The target was a bacterial DUF6883 domain-containing protein.

Target sequence: MSLDYIFKPGADHGKNVVFESLGYTADDSATLSEIWQTQAAQKYANGDFTLGKADQYGQRINIEIALPGKGGASRQTSYLQSGWMIQPDGSLKLNTPFSGFTRSRP

Starting antibody Fv, with VH and VL each numbered sequentially: VH: QITLKESGPTLVKPTQTLTLTCTVSGFSLTEYPVHWIRQPPGKALEWLGVILPDDNKRYNAAFMSRLTITKDNSKNQVVLTMNNMDPVDTATYYCARNYGSSSFFAYWGQGTLVTVSS VL: DIQMTQSPSSLSASVGDRVTITCKASQDVDLFVAWYQQKPGKAPKLLIYDSSNRATGVPDRFSGSGYGTDFTFTISSLQPEDIATYFCQQSFKLPKTFGQGTKLEIK

Modelled complex:
Amino acid sequence: MSLDYIFKPGADHGKNVVFESLGYTADDSATLSEIWQTQAAQKYANGDFTLGKADQYGQRINIEIALPGKGGASRQTSYLQSGWMIQPDGSLKLNTPFSGFTRSRP
Amino acid sequence: QITLKESGPTLVKPTQTLTLTCTVSGFSLTEYPVHWIRQPPGKALEWLGVILPDDNKRYNAAFMSRLTITKDNSKNQVVLTMNNMDPVDTATYYCARNYGSSSFFAYWGQGTLVTVSS
Amino acid sequence: DIQMTQSPSSLSASVGDRVTITCKASQDVDLFVAWYQQKPGKAPKLLIYDSSNRATGVPDRFSGSGYGTDFTFTISSLQPEDIATYFCQQSFKLPKTFGQGTKLEIK
């Protein structure tokens, strides 16, 4: 899984602005991919997800990614909704790295 | 408003089967998982298991051989069944839900104390 | 199973004191630690989630920090209503596991 495309100008509806506002740059693509993959794998194994739409392409799930801020700021962690597809072998394929922030928190 | 409430017997004899029901409101069991957690008197909480929206389950291996979690989506009920109860299983039993797709328990039932004795 | 070793097991402090409780995970749990308050006869109340974030309505005097295996929970200025048991919980790997708790009393 590669997230390099997020930092290309104009790609994916300007989602780079979200990651850049948290202190991430194109040089961090591998780090972001590791964060997404690690949290998704653990949260899926733990049942820490909600179901999304199921159709002819399979079953979608929603996983909240906790992304700590980077750089000189002791920033709050940002919570990003991500979309995944359950594959026939039980693995997860990333559909959407960021579909929005979590709207409300406890 | 999201609520969870445990109900069932408060006294069970050793070797008997415990059945507890968690009645939920304000969310759909077809979308959100529900967990069971217990707390022996004066001791740490113990996670027992979870039932997922698609009816798959995850159990704590320590209880797996005698634990079953089921649900009825139309009745908003999640059911814990634990076989072969022993006095060490005396605890307050809670059902709980994560906040959204997060990994922490924001919503808890009030808990029900189950005493296992002769 | 990931063990959460919490210290101290009990603590007595005066109103206005800074209180610190620690929790050590037996293996890396990333930032996925929560802190709960529990008063006698009540369900746990979530105070801190994902190491450092306050749940809605939780006063500013409660804070948390940590990553990996070492986590800290702090009450910056203890209030009379803070008498409770406090415990950590990891949510990184099943089974989800809890610390034994710290019973906090006011002098």
């Amino acid at each position: 899984m590669s997230l390099d495309y997020i930092f290309k100008p104009g790609a994916d509806h300007g989602k780079n602005v979200v990651f850049e506002s948290l202190g991430y740059t194109a040089d961090d693509s591998a780090t972001l991919s590791e964060i997404w993959q690690t949290q998704a794998a653990q949260k899926y194994a733990n049942g820490d997800f909600t179901l999304g739409k199921a159709d002819q392409y399979g079953q979608r799930i929603n996983i909240e990614i906790a992304l700590p801020g980077k750089g000189g700021a002791s920033r709050q962690t940002s919570y990003l909704q991500s979309g995944w597809m359950i594959q026939p072998d039980g693995s997860l394929k990333l559909n959407t790295p960021f579909s929005g922030f979590t709207r409300s928190r406890p | 408003q999201i609520t969870l409430k445990e109900s069932g017997p408060t006294l069970v004899k050793p070797t008997q089967t415990l059945t507890l029901t968690c009645t939920v409101s304000g969310f759909s069991l077809t979308e959100y998982p529900v967990h069971w957690i217990r707390q022996p008197p004066g001791k740490a909480l113990e996670w027992l298991g979870v039932i997922l929206p698609d009816d798959n389950k995850r159990y704590n291996a320590a209880f797996m051989s005698r634990l079953t979690i089921t649900k009825d989506n139309s009745k908003n009920q999640v059911v814990l069944t634990m076989n072969n109860m022993d006095p060490v299983d005396t605890a307050t039993y809670y059902c709980a839900r994560n906040y959204g797709s997060s990994s922490f328990f924001a919503y808890w039932g009030q808990g029900t104390l189950v005493t296992v004795s002769s | 199973d990931i063990q959460m070793t919490q210290s101290p097991s009990s603590l007595s402090a005066s109103v206005g004191d800074r209180v610190t409780i620690t929790c050590k995970a037996s293996q890396d749990v990333d930032l996925f630690v929560a802190w709960y308050q529990q008063k006698p006869g009540k369900a746990p109340k979530l105070l801190i989630y994902d190491s450092s974030n306050r749940a809605t309505g939780v006063p500013d005097r409660f804070s948390g920090s940590g990553y990996g295996t070492d986590f800290t929970f702090t009450i910056s200025s203890l209030q009379p209503e803070d008498i409770a048991t406090y415990f950590c919980q990891q949510s990184f790997k099943l089974p989800k596991t809890f610390g034994q708790g710290t019973k906090l009393e006011i002098k």

All structures and binding changes described here were predicted by computation, and none was observed in an experiment.

## Design 1: VH 31 and 58

Replacing VH Glu31 with Ile and VH Arg58 with Trp lowered predicted affinity. Glu31 had only grazed target Thr50 and Leu51, whereas Arg58 had hydrogen-bonded to the backbone of target Tyr44 and Ala45. The variant could not be placed reliably on the target. Losing arginine's flexible hydrogen-bond donor was a plausible cause, although neither replacement was tested alone. The starting design remained the template, the best design so far.

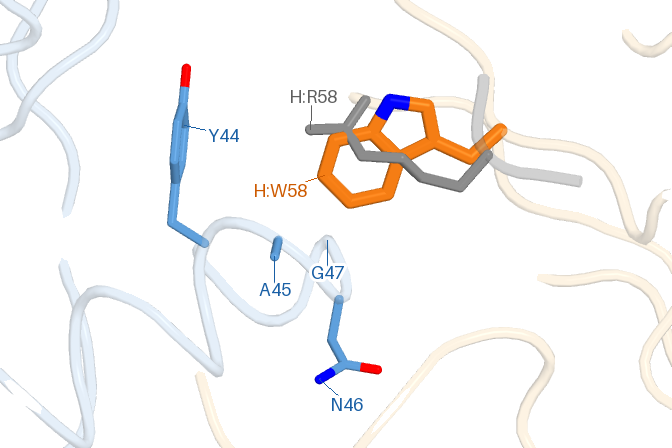
VH Arg58 to Trp near target Tyr44 and Ala45, with the old side chain gray, the new one orange and target residues blue. Dashes in these pictures mark polar contacts in a single prediction; some don't hold up in repeat predictions, and the text doesn't count them.

## Design 2: VL 30

With VL Asp30 to Leu, predicted affinity was much higher. The aspartate had made no steady contact, and the leucine only brushed target Gln39. Elsewhere, VH Asp54 took over from VH Pro53 against target Leu51, VL Lys93 met target Gln42, and VL Asp50 no longer lay close to the like-charged target Glu64. Leucine's own contact hardly explained so large a gain, which may have reflected these wider adjustments. This design became the template.

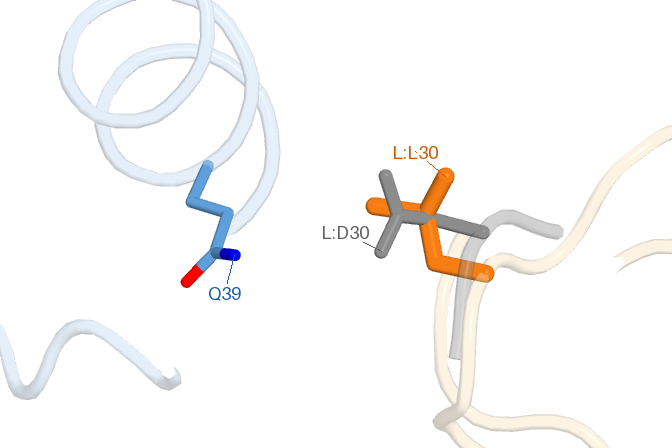
VL Asp30 to Leu beside target Gln39.

## Design 3: VH 33 and 102

VH Pro33 to Asn and VH Ser102 to Lys together raised predicted affinity. Pro33 had lacked a steady partner, but Asn33 hydrogen-bonded to the backbone of target Gly47. Ser102 had scarcely reached target Asp48 and Glu64, while the longer, positive lysine lay against Glu64 and formed a salt bridge with it. Either interaction could have contributed, and both replacements entered the template.

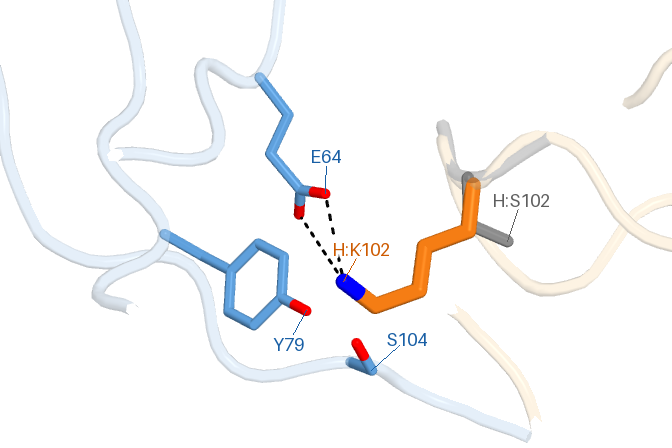
VH Ser102 to Lys with target Glu64, Tyr79 and Ser104.

## Design 4: VH 58 and VL 32

Combining VH Arg58 to Leu with VL Phe32 to Pro gave much lower predicted affinity. No dependable bound structure emerged. Leucine could not supply arginine's hydrogen bonds to the target backbone, and proline lacked the broad ring that had rested on target Gln39, Lys43 and Ala66. Proline may also have distorted its loop. The template was retained.

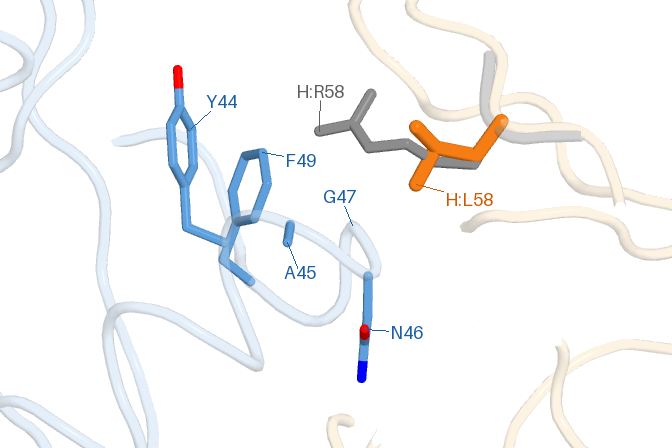
VH Arg58 to Leu, overlaid on the template's pose, near target Tyr44 and Ala45.

## Design 5: VH 33

The single replacement VH Asn33 to Asp lowered predicted affinity sharply and was discarded. Asn33 had hydrogen-bonded to the backbone of target Gly47, but the variant had no reliable pose. Losing that bond seemed an incomplete explanation, since earlier designs had managed with proline here. More probably, a negative charge was poorly tolerated near backbone oxygen and the acidic target Asp48.

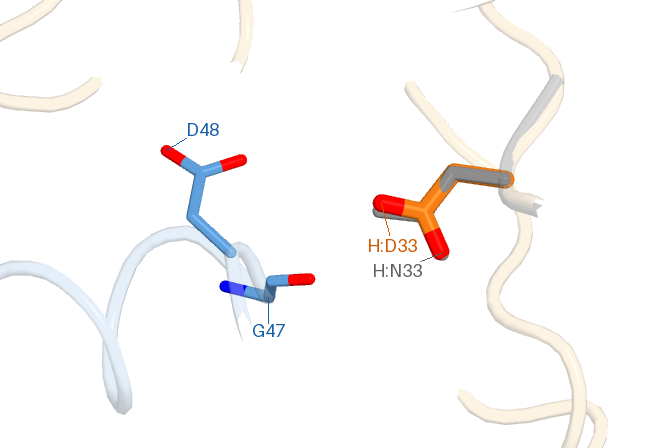
VH Asn33 to Asp, overlaid on the template's pose, beside target Gly47 and Asp48.

## Design 6: VH 54 and VL 96

Predicted affinity was essentially unchanged by VH Asp54 to Tyr with VL Lys96 to Asn. Tyr54 kept the contact with target Leu51 and extended it to Phe49. Asn96, however, gave up lysine's salt bridge to target Asp48 and found no steady partner. Added packing may have offset the lost charge pair, or both may have mattered little. Neither replacement was kept.

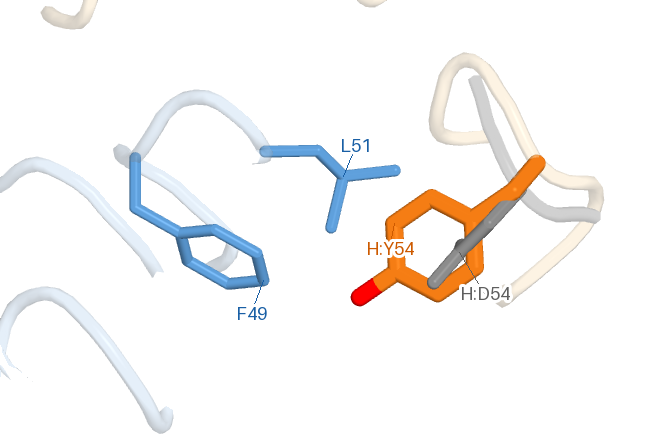
VH Asp54 to Tyr beside target Phe49 and Leu51.

## Design 7: VH 99 and VL 94

VH Tyr99 to Thr, paired with VL Leu94 to Tyr, lowered predicted affinity. Tyr99 had lain across target Arg105 and Pro106, but the small threonine reached only Pro106. Leu94 had rested against target Asn46, whereas Tyr94 merely skimmed Gln42, Ala45 and Asn46. Packing thinned at both sites, and new contacts elsewhere with target Pro106 apparently did not compensate. The template stood.

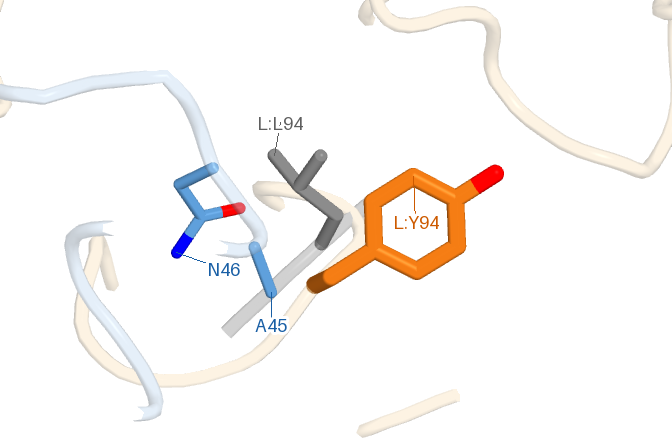
VL Leu94 to Tyr near target Ala45 and Asn46.

## Design 8: VH 33 and 103

When VH Asn33 to Asp was combined with VH Ser103 to Arg, predicted affinity was much lower. The old residues had hydrogen-bonded to the target Gly47 backbone and to Asp48, respectively, and the new contacts could not be assigned with confidence. Because Asp33 alone had caused a large drop, this rejected design showed only that Arg103 did not rescue it.

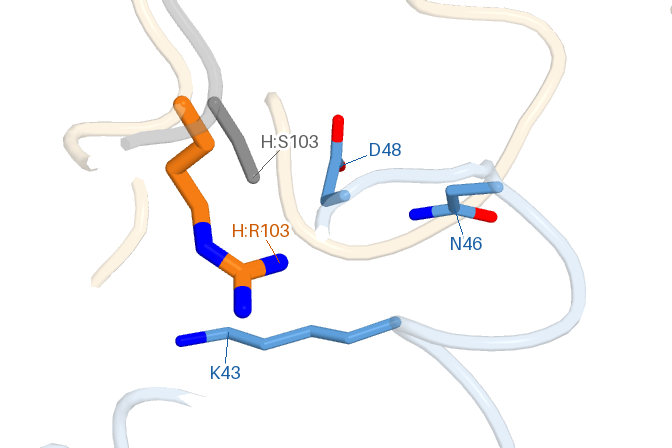
VH Ser103 to Arg, overlaid on the template's pose, with target Lys43, Asn46 and Asp48.

## Design 9: VH 54 and VL 94

VH Asp54 to Asn and VL Leu94 to Lys left predicted affinity about level. Asn54 sat against target Leu51 as aspartate had, suggesting that this contact needed no charge. At VL 94, packing against target Asn46 gave way to a hydrogen bond from the binder's backbone, which required no particular side chain. The template was unaltered.

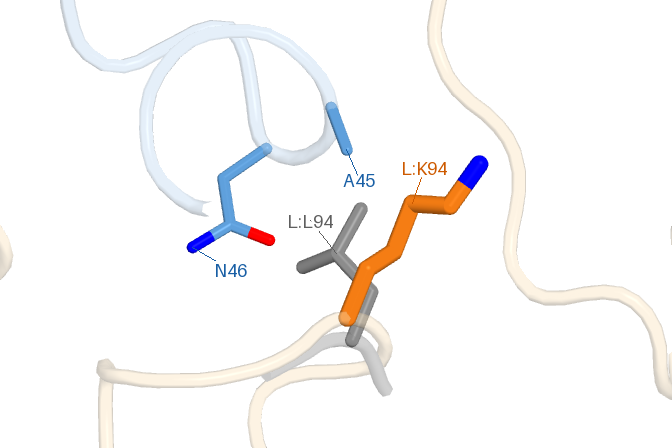
VL Leu94 to Lys near target Ala45 and Asn46.

## Design 10: VL 32 and 92

Lower predicted affinity followed VL Phe32 to Leu and VL Phe92 to Ala. Leu32 held none of the ring's contacts with target Gln39, Lys43 and Ala66. Ala92 preserved its backbone hydrogen bond to target Asn46 but lost the packing against Thr38 and Gln42. Two VL hydrogen bonds to target Tyr79 also disappeared. The smaller side chains probably covered the target helix too poorly, though their separate costs were unknown. Both were dropped.

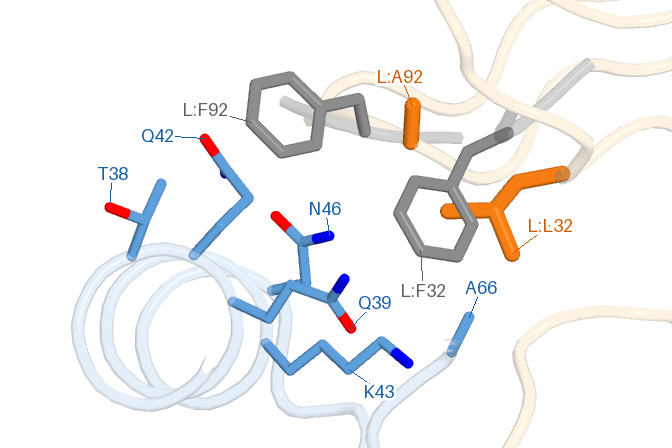
VL Phe92 to Ala and VL Phe32 to Leu with target Thr38, Gln39, Gln42, Lys43, Asn46 and Ala66.

## Design 11: VH 97

VH Arg97 to Lys made no appreciable difference to predicted affinity and was not adopted. Arginine had made no steady target contact, while lysine hydrogen-bonded to the backbone of target Pro106. The new bond may have been worth little because its partners had to give up bonds to water to form it.

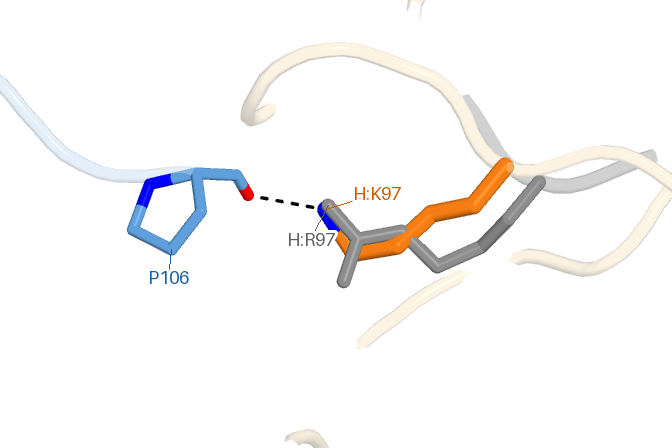
VH Arg97 to Lys beside target Pro106.

## Design 12: VL 53 and 94

A design carrying VL Asn53 to Trp and VL Leu94 to Thr roughly matched the template in predicted affinity. Trp53 retained a hydrogen bond to target Tyr79 and added packing against Tyr79 and Arg103. Thr94 met target Asn46 through a backbone hydrogen bond in place of leucine's packing. Meanwhile, VL Asp50 traded its contacts with target Tyr79 for a salt bridge to target Arg103, which also lay near the positive VH Lys102. Gains and losses plausibly cancelled, and the template stayed.

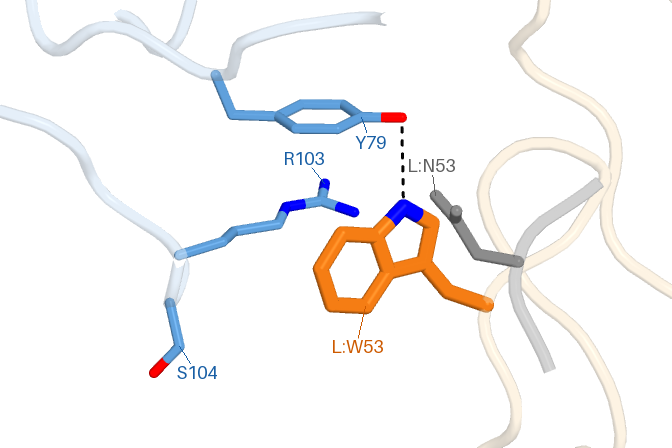
VL Asn53 to Trp with target Tyr79, Arg103 and Ser104.

## Design 13: VL 91 and 93

Predicted affinity was higher after VL Ser91 to Thr and VL Lys93 to Thr. Local contacts did not explain this, since VL 91 still only brushed target Asn46 and Asp48, and VL 93 still rested on Gln42. Farther away, VH Tyr99 gained a hydrogen bond to the target Arg105 backbone, VH Ser101 met target Phe49, and VH Phe104 met target Pro106, although VH Ser103 lost its bond to target Asp48. The branched threonines may have steadied their loop and shifted the overall fit. Both joined the template.

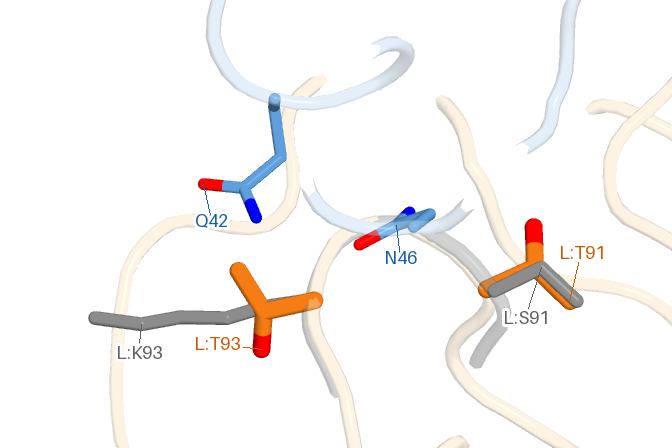
VL Lys93 to Thr and VL Ser91 to Thr near target Gln42 and Asn46.

## Design 14: VH 99 and VL 31

With VH Tyr99 to Lys and VL Leu31 to Ile, predicted affinity held steady. Lys99 lost tyrosine's packing against target Ser104 and Arg105 but kept the Pro106 contact and the hydrogen bond to the Arg105 backbone. Ile31 touched target Ala66 and Thr77 more lightly than leucine had. A long donor side chain seemed able to stand in for the ring, perhaps helped by new VH hydrogen bonds to target Arg105 and Pro106. The pair was not carried forward.

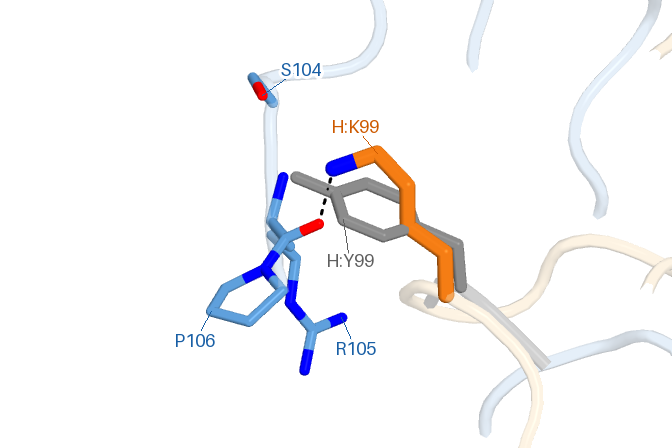
VH Tyr99 to Lys beside target Ser104, Arg105 and Pro106.

## Design 15: VH 33 and VL 92

Returning VH Asn33 to Pro while changing VL Phe92 to Asn gave similar predicted affinity. Pro33 only grazed target Gly47, without asparagine's hydrogen bond. Asn92 lost the ring's packing against target Gln42 but made backbone hydrogen bonds to both Gln42 and Asn46. Neither old side chain therefore appeared indispensable. This hinted, without isolating either, that VH Lys102 had mattered more in design 3 and VL Phe32 in design 10. The template was kept.

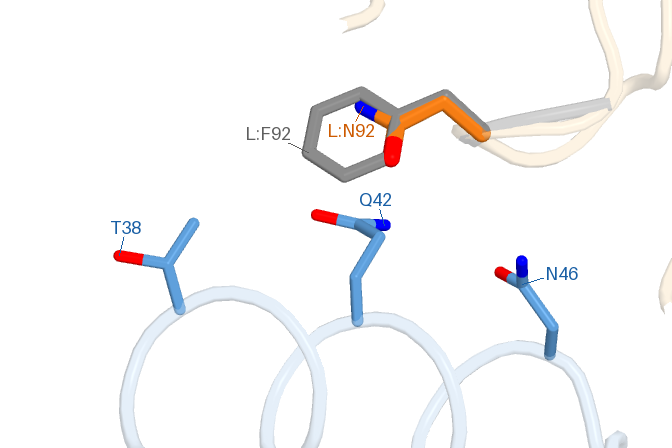
VL Phe92 to Asn with target Thr38, Gln42 and Asn46.

## Design 16: VH 52 and VL 32

VH Leu52 to Arg together with VL Phe32 to Ile drove predicted affinity far lower. Leu52 had lain against target Gly47 and Phe49, and Phe32 against Gln39, Lys43 and Ala66. The variant yielded no trustworthy pose. A long, charged side chain may have fitted badly at a nonpolar contact, and isoleucine may have lacked the ring's reach. Both replacements were rejected.

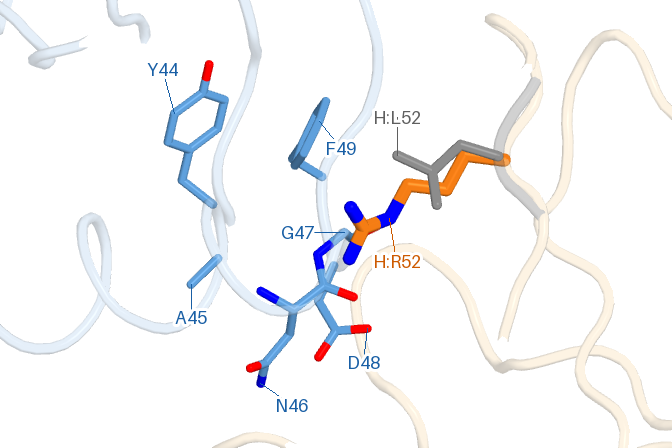
VH Leu52 to Arg, overlaid on the template's pose, near target Gly47, Asp48 and Phe49.

## Design 17: VH 99 and 103

The pairing of VH Tyr99 to Asn with VH Ser103 to Lys had lower predicted affinity and was set aside. Asn99 kept only the contact with target Pro106, losing those with Ser104 and Arg105. Where Ser103 had grazed target Asp48, lysine pressed against it but also against the positive target Lys43, and VH Asn98 lost its hydrogen bond to Asp48. Shorter reach at VH 99 and repulsion at VH 103 were both plausible causes.

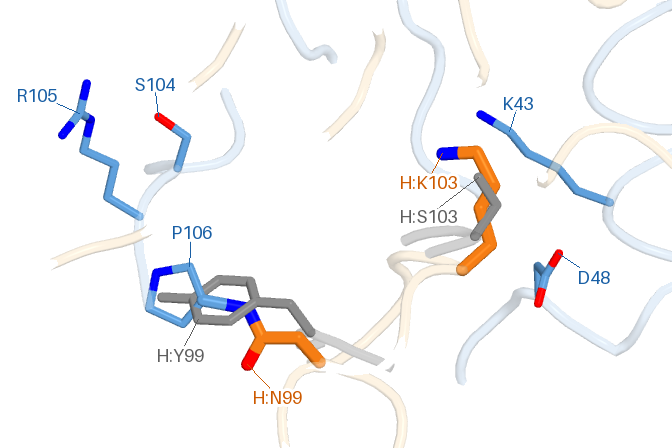
VH Tyr99 to Asn and VH Ser103 to Lys with target Lys43, Asp48, Ser104, Arg105 and Pro106.

## Design 18: VH 58 and 102

Predicted affinity was much lower with VH Arg58 to Tyr and VH Lys102 to Asp. Tyr58 leaned on target Asn46 but lacked arginine's hydrogen bonds to the Tyr44 and Ala45 backbone. Asp102 lost the salt bridge to target Glu64 and put a negative charge near both Glu64 and Asp48, which it touched only lightly, as it did Arg105. Either change could have accounted for much of the loss, and the template stood.

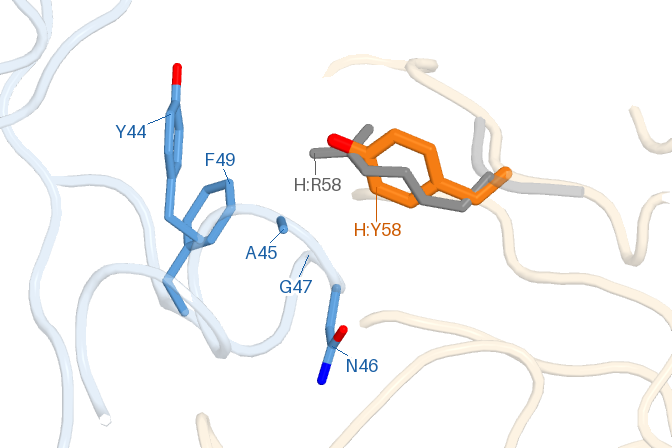
VH Arg58 to Tyr near target Tyr44, Ala45 and Asn46.

## The final template

Design 13 was the best overall, with much higher predicted affinity than the start and a confidently modelled interface. It carried VH Pro33 to Asn, VH Ser102 to Lys, VL Asp30 to Leu, VL Ser91 to Thr and VL Lys93 to Thr.

Final sequence: VH: QITLKESGPTLVKPTQTLTLTCTVSGFSLTEYNVHWIRQPPGKALEWLGVILPDDNKRYNAAFMSRLTITKDNSKNQVVLTMNNMDPVDTATYYCARNYGSKSFFAYWGQGTLVTVSS VL: DIQMTQSPSSLSASVGDRVTITCKASQDVLLFVAWYQQKPGKAPKLLIYDSSNRATGVPDRFSGSGYGTDFTFTISSLQPEDIATYFCQQTFTLPKTFGQGTKLEIK

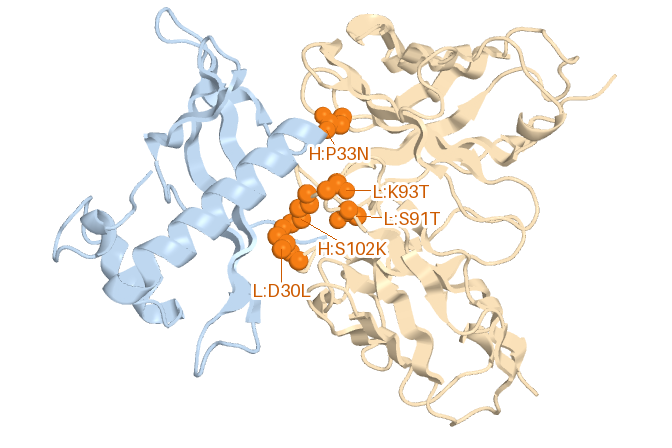
The final complex, with the target pale blue, the binder pale orange and side chains that differ from the start as orange spheres.

The predictions favored a binder that surrounded target residues 44 to 49. VH Arg58 and VH Asn33 hydrogen-bonded to their backbone, VH Leu52 supplied nonpolar packing, and VH Asn98 and VL Lys96 paired with target Asp48. Around this center, they favored an aromatic ring at VL 32 against the helix, a positive side chain at VH 102 facing target Glu64, and a long hydrogen-bond donor at VH 99 along target Arg105 and Pro106. Leucine rather than aspartate at VL 30 and the threonine pair at VL 91 and 93 were also preferred, despite modest direct contacts. VH 54 and VL 53, 92 and 94 accepted some variety.

The clearest thing to avoid was aspartate at VH 33. On the less certain evidence of paired replacements, the predictions also disfavored removing VH Arg58 or VL Phe32, shortening VH 99, and placing arginine at VH 52, an acid at VH 102 or a positive charge at VH 103 beside target Lys43.